# Mutations in an antibody Fv against an HTH hxlR-type domain-containing protein

The target is an HTH hxlR-type domain-containing protein: MPDHTVDSCAPHADRVEESHAEIRAAFGAFAGKWKLEILWLLSQRMHRFNELKRAIPGVTQHMLTQQLRELESDGMVRRTVYPEIPPRVEYEITDDTLRLRPVFEAIFVWSRQRQAARVGNDADDAAA

The starting Fv, with heavy (HC) and light (LC) chains each numbered sequentially: VH: QITLKESGPTLVKPTQTLTLTCTVSGFSLTDSFVHWIRQPPGKALEWLGVIYSNGYKYYNAAFMSRLTITKDNSKNQVVLTMNNMDPVDTATYYCARLDGRRNILDYWGQGTLVTVSS VL: DIQMTQSPSSLSASVGDRVTITCKASQDIFYLLAWYQQKPGKAPKLLIYDASTRATGVPDRFSGSGYGTDFTFTISSLQPEDIATYFCQQTFMTTFTFGQGTKLEIK

The two are predicted to dock like this:
């Protein structure tokens, strides 16, 4: 029966591995610890280092430095040094990375809809 | 000084296409986002869409089927095209600059009233 | 979309009065809210952003506060030049939405 045939030929297996590699590469750009928090904050406005550190509970200076370097290297964050005394350093999300805002927004919508359904179920259970 | 100015027709017939041009000065379209917002007489402002410094666009879902935003960086122009105009589209149309460093609409054009009637 | 509801829709006050306008968001927008002033026939002018930060050149009689869904805009001592319509705007979502406005008049 044609509709019960499982095709596992080598070209099919290669195409599955390509799709896994592509999805890993796409998410790898922001898969590090604290990167989503950094990108969310920078999508709202420019921040200086200590502003980011204060806004992310639990982040250490070493970790924040490392994550910002990786984000800059990946073209997701721009670091600007102003030659004042002491130097002023500012971080901004890049225009290309701002294209991720619809993804963040979709996640917020999904999460809030999911949370609203839970609260409604809990309220119904309590009333019963 | 930073300025934006909307120009185009002030009267459009139903079903026609509206084309408005926002001419900017004092900043580069390669460094800033430009938004289009409209205000029907006596009503709230309605956001229409944005064009990013890199040319990427977002449209309000309510208008996306008939809305196009384009730009020419060298001419300092952002163009709004809205198809199939209807009398309910009568409004003052504004372009505004988004300051991406603070995510605020800090400079607005003076606006242009577009009336849609037969 | 996130709906922004202002109260009151209109307000009359005397010079020197403290004026308070409220704005309620249909969803949590954190502090991502702006306030604008619009005089008849003119474009909106930004007064407050991030709920409480005054834009450059805005007199200190204008202030804002709030977090989450409930926000307040205050003019501490009304001046004659403050006659205008005032709007709130959420900046949390890319699709910006605006309050319907509060028309402020002098008694």
């Amino acid at each position: 029966m044609p509709d019960h045939t499982v095709d596992s030929c080598a070209p099919h297996a290669d195409r599955v591995e390509e799709s896994h590699a592509e999805i890993r590469a796409a998410f790898g750009a922001f898969a590090g610890k604290w990167k989503l928090e950094i990108l969310w904050l920078l999508s709202q406005r420019m921040h200086r280092f200590n502003e980011l550190k204060r806004a992310i509970p639990g982040v250490t200076q070493h970790m924040l430095t490392q994550q910002l370097r990786e984000l800059e290297s990946d073209g997701m964050v721009r670091r600007t040094v102003y030659p004042e005394i002491p130097p002023r350093v500012e971080y901004e999300i890049t225009d290309d990375t701002l294209r991720l805002r619809p993804v963040f927004e979709a996640i917020f919508v999904w999460s809030r809809q999911r949370q609203a359904a839970r609260v409604g179920n809990d309220a119904d259970d309590a009333a019963a | 000084q930073i300025t934006l100015k909307e120009s185009g027709p002030t009267l459009v017939k139903p079903t026609q296409t509206l084309t408005l041009t926002c001419t900017v000065s004092g900043f580069s379209l390669t460094d800033s986002f430009v938004h289009w917002i409209r205000q029907p007489p006596g009503k709230a402002l309605e956001w229409l869409g944005v064009i990013y410094s890199n040319g990427y666009k977002y449209y309000n879902a309510a208008f996306m089927s008939r809305l196009t935003i384009t730009k020419d960086n060298s001419k300092n122009q952002v163009v709004l095209t809205m198809n199939n105009m209807d009398p309910v589209d009568t409004a003052t149309y504004y372009c505004a600059r988004l300051d991406g460093r603070r995510n605020i609409l800090d400079y607005w054009g003076q606006g242009t009233l577009v009336t849609v009637s037969s | 979309d996130i709906q922004m509801t202002q109260s009151p829709s209109s307000l009359s006050a005397s010079v020197g009065d403290r004026v308070t306008i409220t704005c309620k968001a249909s969803q949590d927008i954190f502090y991502l809210l702006a306030w604008y002033q619009q005089k008849p026939g003119k474009a909106p002018k930004l007064l407050i952003y991030d709920a409480s930060t005054r834009a450059t050149g805005v007199p200190d009689r204008f202030s804002g506060s709030g977090y989450g869904t409930d926000f307040t805009f205050t003019i501490s001592s009304l001046q004659p030049e403050d006659i205008a319509t005032y709007f709130c705007q959420q900046t949390f979502m890319t699709t910006f939405t605006f309050g319907q406005g509060t028309k402020l008049e002098i008694k």

Every structure here, like every gain, loss or tie in binding, is computed rather than measured.

## Trial 1: HC F33D

Does HC F33D rate as positive, negative or null for predicted affinity?

Result: Strongly negative, most likely. In CDR-H1, Phe33 rests against target Asp95 and Leu98, but with aspartate there the Fv cannot be placed reliably on the target. The mutation probably both strips nonpolar cover from Leu98 and sets a negative charge beside Asp95. The starting design remains the template.

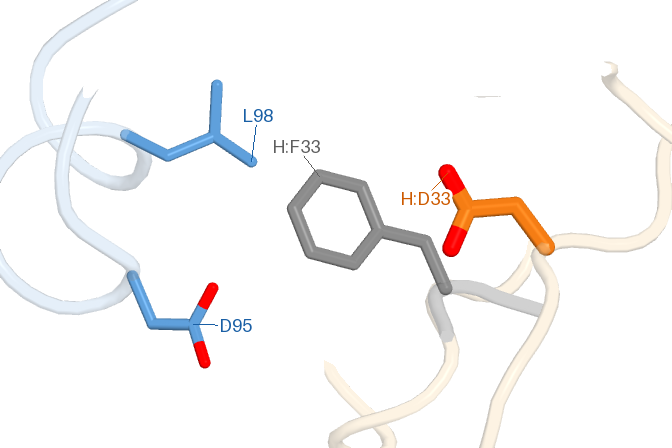
HC F33D beside target Asp95 and Leu98, with the old side chain gray, the new one orange and target residues blue. In every panel, a dashed line is a polar contact in that particular model; the text goes by what most predictions agree on, which may be fewer bonds.

## Trial 2: LC L32Y

What is the predicted effect of LC L32Y on binding?

Result: Positive. Both side chains at this CDR-L1 position lie against target Gln44, and the differences appear elsewhere. HC Asn103 gains a hydrogen bond to the Gln44 backbone, and LC Phe92 now meets Gln44 too. HC Arg101 gains a hydrogen bond to target Tyr82 while losing its packing against target Glu92. The larger ring may help the neighboring loops settle. L32Y joins the template.

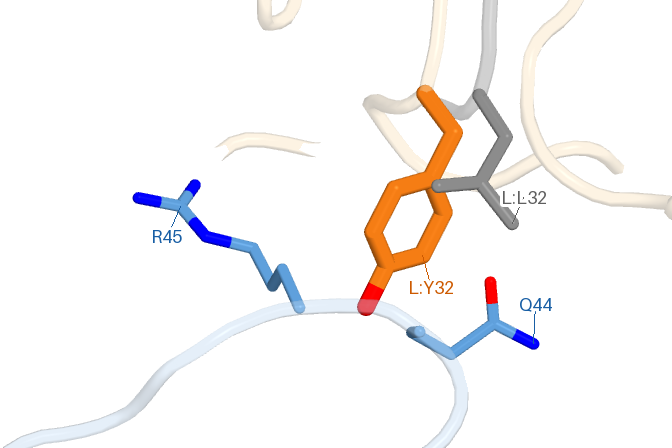
LC L32Y with target Gln44 and Arg45.

## Trial 3: LC T94N

What is the likely effect of LC T94N?

Result: A large loss in predicted binding. Thr94, in CDR-L3, hydrogen-bonds to target Arg101 and Glu105, and its backbone also bonds to Glu105. The asparagine variant yields no trustworthy complex. Although also polar, asparagine presumably has the wrong reach and shape to replace the threonine hydroxyl. Thr94 stays.

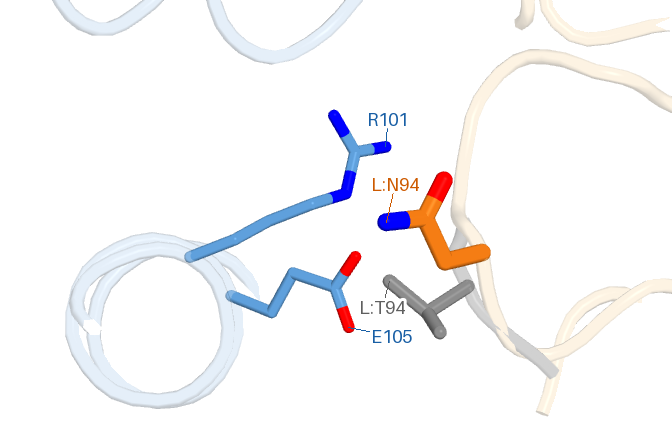
LC T94N laid onto the template's pose, with target Arg101 and Glu105.

## Trial 4: LC F30Y

How does predicted binding shift, if at all, with LC F30Y?

Result: It does not shift appreciably. Phe30, in CDR-L1, only grazes target Arg112, and tyrosine brushes target Phe108 and Arg112 just as lightly. LC Phe92 loses its packing against target Gln44 at no evident net cost. Such a peripheral site seems to accept either ring, and the template keeps Phe30.

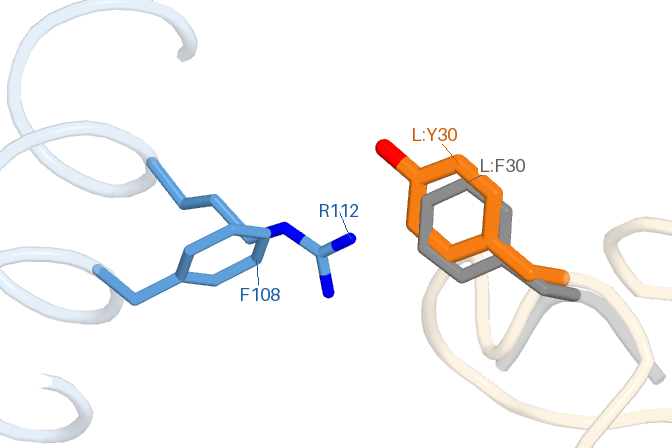
LC F30Y with target Phe108 and Arg112.

## Trial 5: LC T91E

Would one expect the LC T91E variant to bind less well than the template?

Result: Yes, much weaker binding is expected. Thr91, in CDR-L3, makes only glancing contact with target Gln44 and Arg101, yet glutamate leaves the binding mode uncertain. Those light contacts do not explain so large a loss. Perhaps a longer, charged side chain cannot fit without disturbing the loop. The mutation is dropped.

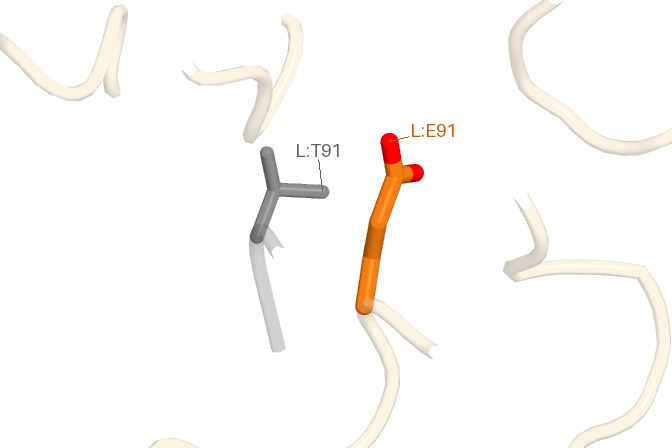
LC T91E, with no target residue near enough to be drawn.

## Trial 6: LC D50F

Is LC D50F positive, negative or null for predicted affinity?

Result: Most likely negative, by a wide margin. Asp50, in CDR-L2, forms a salt bridge with target Arg45. With phenylalanine, no dependable bound arrangement emerges, plausibly because the arginine loses its counter-charge and faces a bulky nonpolar ring instead. The template retains Asp50.

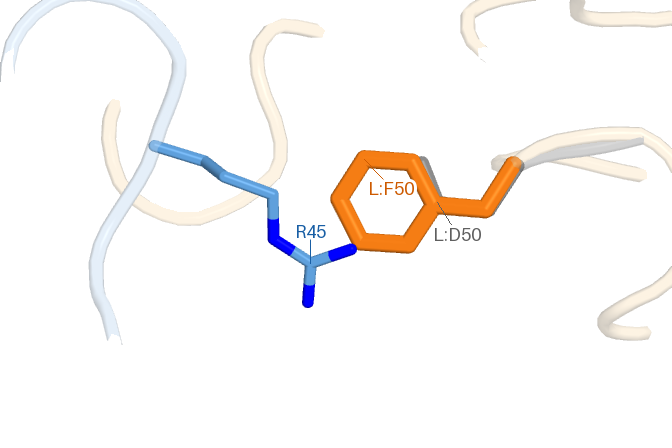
LC D50F superimposed on the template's pose, with target Arg45.

## Trial 7: LC F92I

What, is the computed effect of LC F92I on binding?

Result: Negative. Phe92, in CDR-L3, nestles against target Trp40, Gln44 and Phe108, while its backbone hydrogen-bonds to target Gln44 and Arg101. Isoleucine keeps only the Trp40 contact. Hydrophobicity alone appears insufficient, as this aromatic patch seems to suit a broad, flat ring. Phe92 stays.

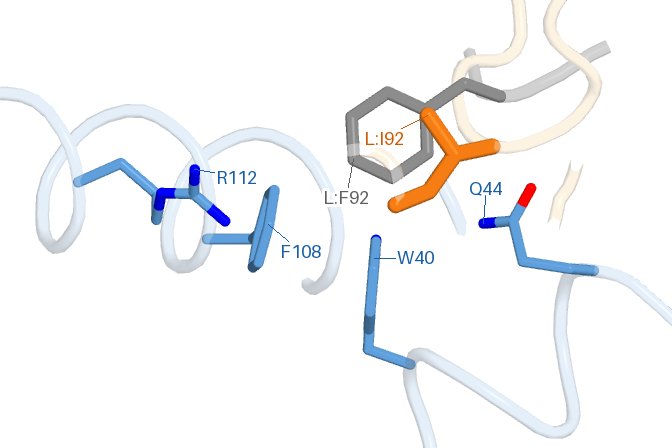
LC F92I among target Trp40, Gln44, Phe108 and Arg112.

## Trial 8: HC N103D

What is HC N103D likely to do?

Result: It brings a large predicted loss in binding. Asn103, in CDR-H3, hydrogen-bonds to the backbone of target Gln44, and the aspartate variant has no reliable placement. Aspartate is similar in shape, but it cannot donate a hydrogen bond as the amide does, and holding its charge near a backbone carbonyl may be costly. The template is unchanged.

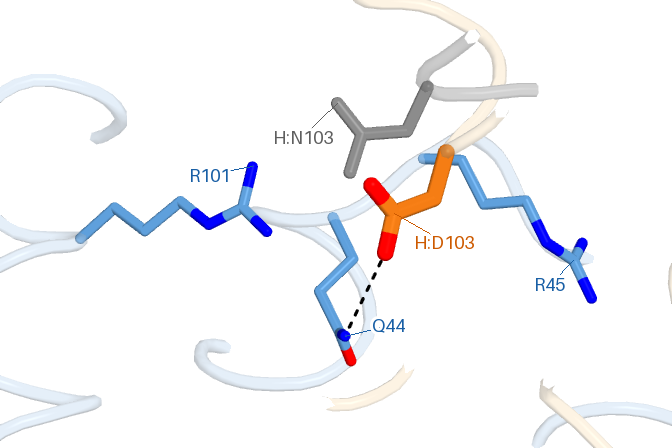
HC N103D with target Gln44, Arg45 and Arg101.

## Trial 9: LC D50Q

Which way, if any, does modelled binding shift with LC D50Q?

Result: It shifts downward. The salt bridge to target Arg45 gives way to a faint contact. HC Arg101 and Asn103 also lose their hydrogen bonds to target Tyr82 and Gln44, respectively. HC Arg101 moves away from target Arg88 and against Glu92, and HC Tyr52 meets target Arg99, but these changes evidently do not compensate. Since both glutamine and phenylalanine fare worse than aspartate, the negative charge probably matters. Asp50 is kept.

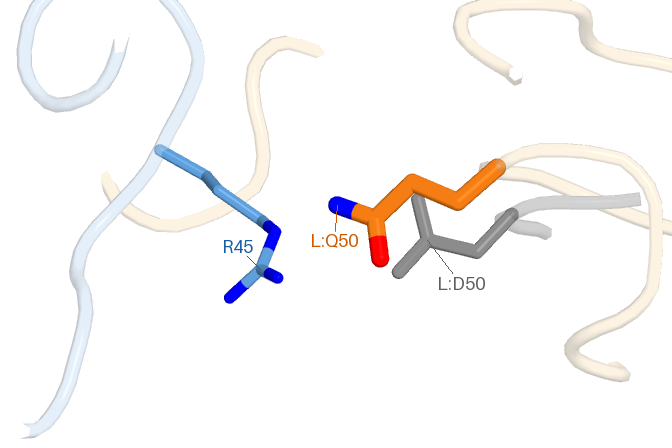
LC D50Q with target Arg45.

## Trial 10: HC R101K

Would one anticipate weaker binding from HC R101K than from the template?

Result: No, better binding is predicted. At this CDR-H3 position, lysine preserves arginine's backbone-to-backbone hydrogen bond with target Met46, its hydrogen bond to Tyr82 and its salt bridge with Glu90. It also fits against target Met46 and Glu92 and, in this model, is no longer close to the like charge of target Arg88. The slimmer cation may suit the site better. R101K joins LC L32Y in the template.

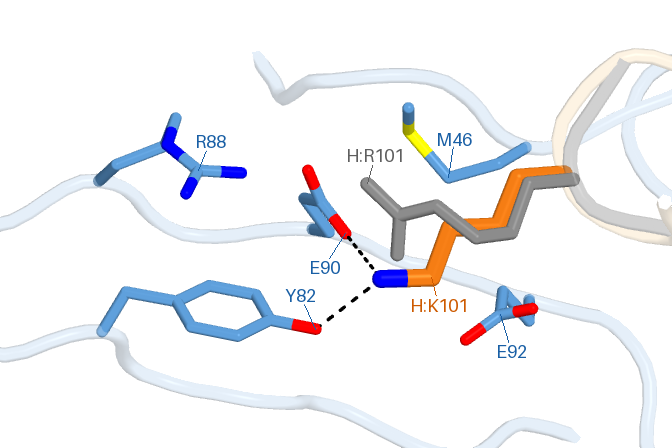
HC R101K with target Met46, Tyr82, Arg88, Glu90 and Glu92.

## Trial 11: HC Y56F

How does HC Y56F rate for predicted affinity: positive, negative or null?

Result: Null, most likely. Tyr56, in CDR-H2, leans on target Arg99. Phenylalanine does the same and also reaches target Pro102, without clear benefit. The ring apparently provides the contact while the hydroxyl adds little. The template keeps Tyr56.

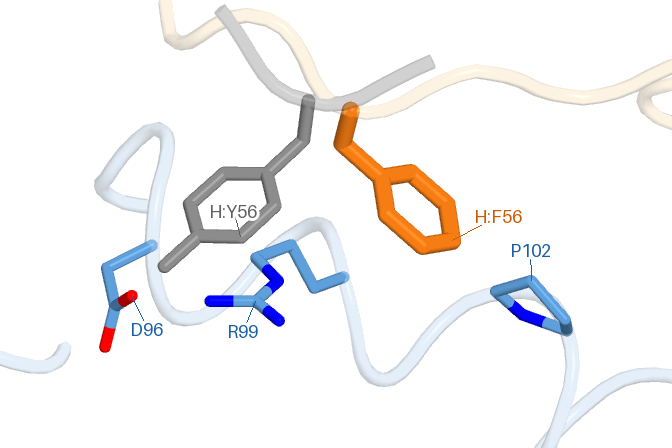
HC Y56F with target Asp96, Arg99 and Pro102.

## Trial 12: LC F92S

In brief, what is the predicted effect of LC F92S on binding?

Result: Strongly negative. The Phe92 ring spans target Trp40, Gln44 and Phe108, and with small, polar serine no convincing complex is found. Isoleucine, which retains some packing, costs less, so the penalty seems to grow as nonpolar surface is removed. Phe92 again stays.

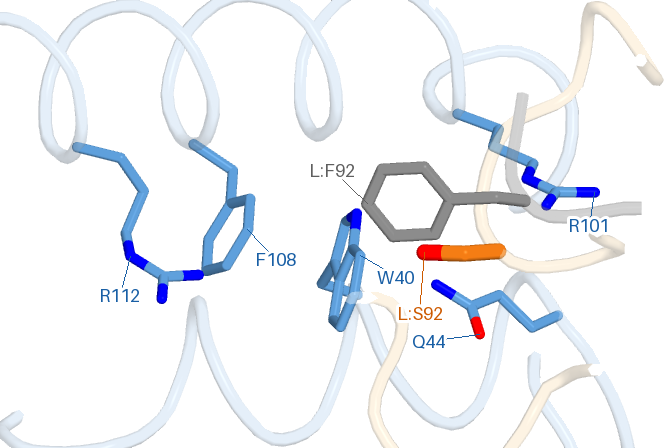
LC F92S with target Trp40, Gln44, Arg101, Phe108 and Arg112.

## Trial 13: LC M93D

What effect is LC M93D likely to have?

Result: A steep loss in computed binding. Met93, in CDR-L3, lies along target Glu105 and Phe108, whereas the aspartate variant cannot be positioned with any certainty. A short acid probably forfeits that packing and is repelled by Glu105. The mutation is not carried forward.

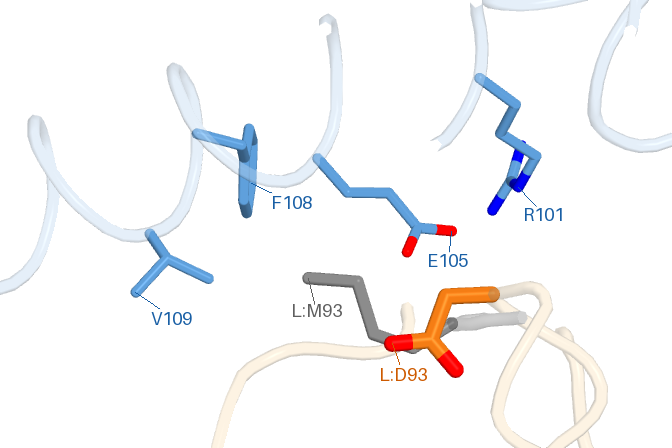
LC M93D overlaid on the template's pose, with target Arg101, Glu105, Phe108 and Val109.

## Trial 14: HC G100R

How, if at all, does predicted binding shift with HC G100R?

Result: It shifts upward. Gly100, in CDR-H3, only skims target Arg45 and Met46, while arginine reaches target Asp95 and forms a salt bridge. Elsewhere, the LC Thr91 backbone gains a hydrogen bond to target Gln44, and HC Asn103 loses its bond to that residue's backbone. The gains appear to outweigh both this loss and the new arginine's closeness to positively charged target Arg78. G100R enters the template.

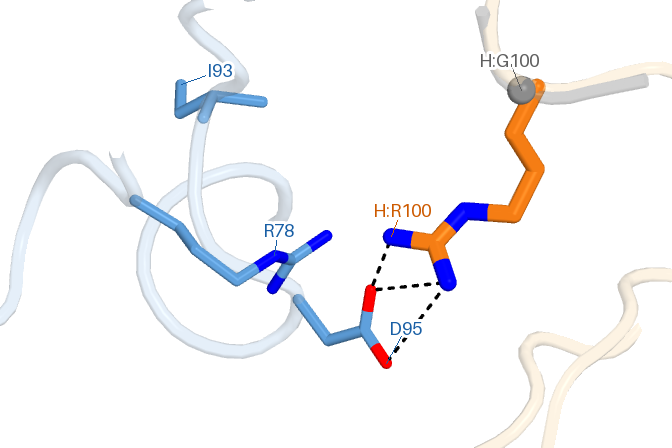
HC G100R with target Arg78, Ile93 and Asp95.

## The final design

The best design combines LC L32Y with HC G100R/R101K and is predicted to bind far better than the start, through a confidently modelled interface.

Its sequence: VH: QITLKESGPTLVKPTQTLTLTCTVSGFSLTDSFVHWIRQPPGKALEWLGVIYSNGYKYYNAAFMSRLTITKDNSKNQVVLTMNNMDPVDTATYYCARLDRKRNILDYWGQGTLVTVSS VL: DIQMTQSPSSLSASVGDRVTITCKASQDIFYYLAWYQQKPGKAPKLLIYDASTRATGVPDRFSGSGYGTDFTFTISSLQPEDIATYFCQQTFMTTFTFGQGTKLEIK

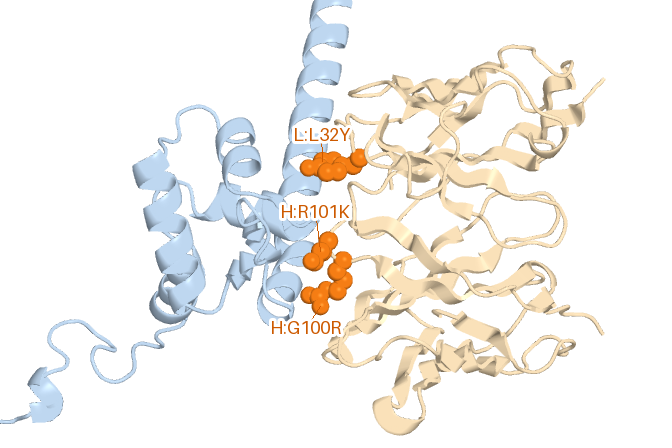
The whole final complex, with the target pale blue, the binder pale orange and side chains that differ from the start as orange spheres.

## What this target wants from a binder

The predictions favor aromatic and nonpolar side chains against the target's helices: LC Phe92 on Trp40 and Phe108, LC Met93 along Glu105 and Phe108, LC Tyr32 against Gln44, and HC Phe33 over Asp95 and Leu98. Phenylalanine and tyrosine serve about equally at LC position 30 and HC position 56.

They also favor matched charges, pairing LC Asp50 with target Arg45, HC Arg100 with target Asp95, and HC Lys101 with target Glu90. Lysine's advantage over arginine may lie in packing, since it too sits near target Arg88 in the final model. Among polar residues, threonine is preferred to asparagine at LC position 94, where it hydrogen-bonds to target Glu105.

The changes to avoid, by these predictions, are removing the ring of LC Phe92, neutralizing LC Asp50, and putting acids in place of HC Phe33, HC Asn103, LC Thr91 or LC Met93.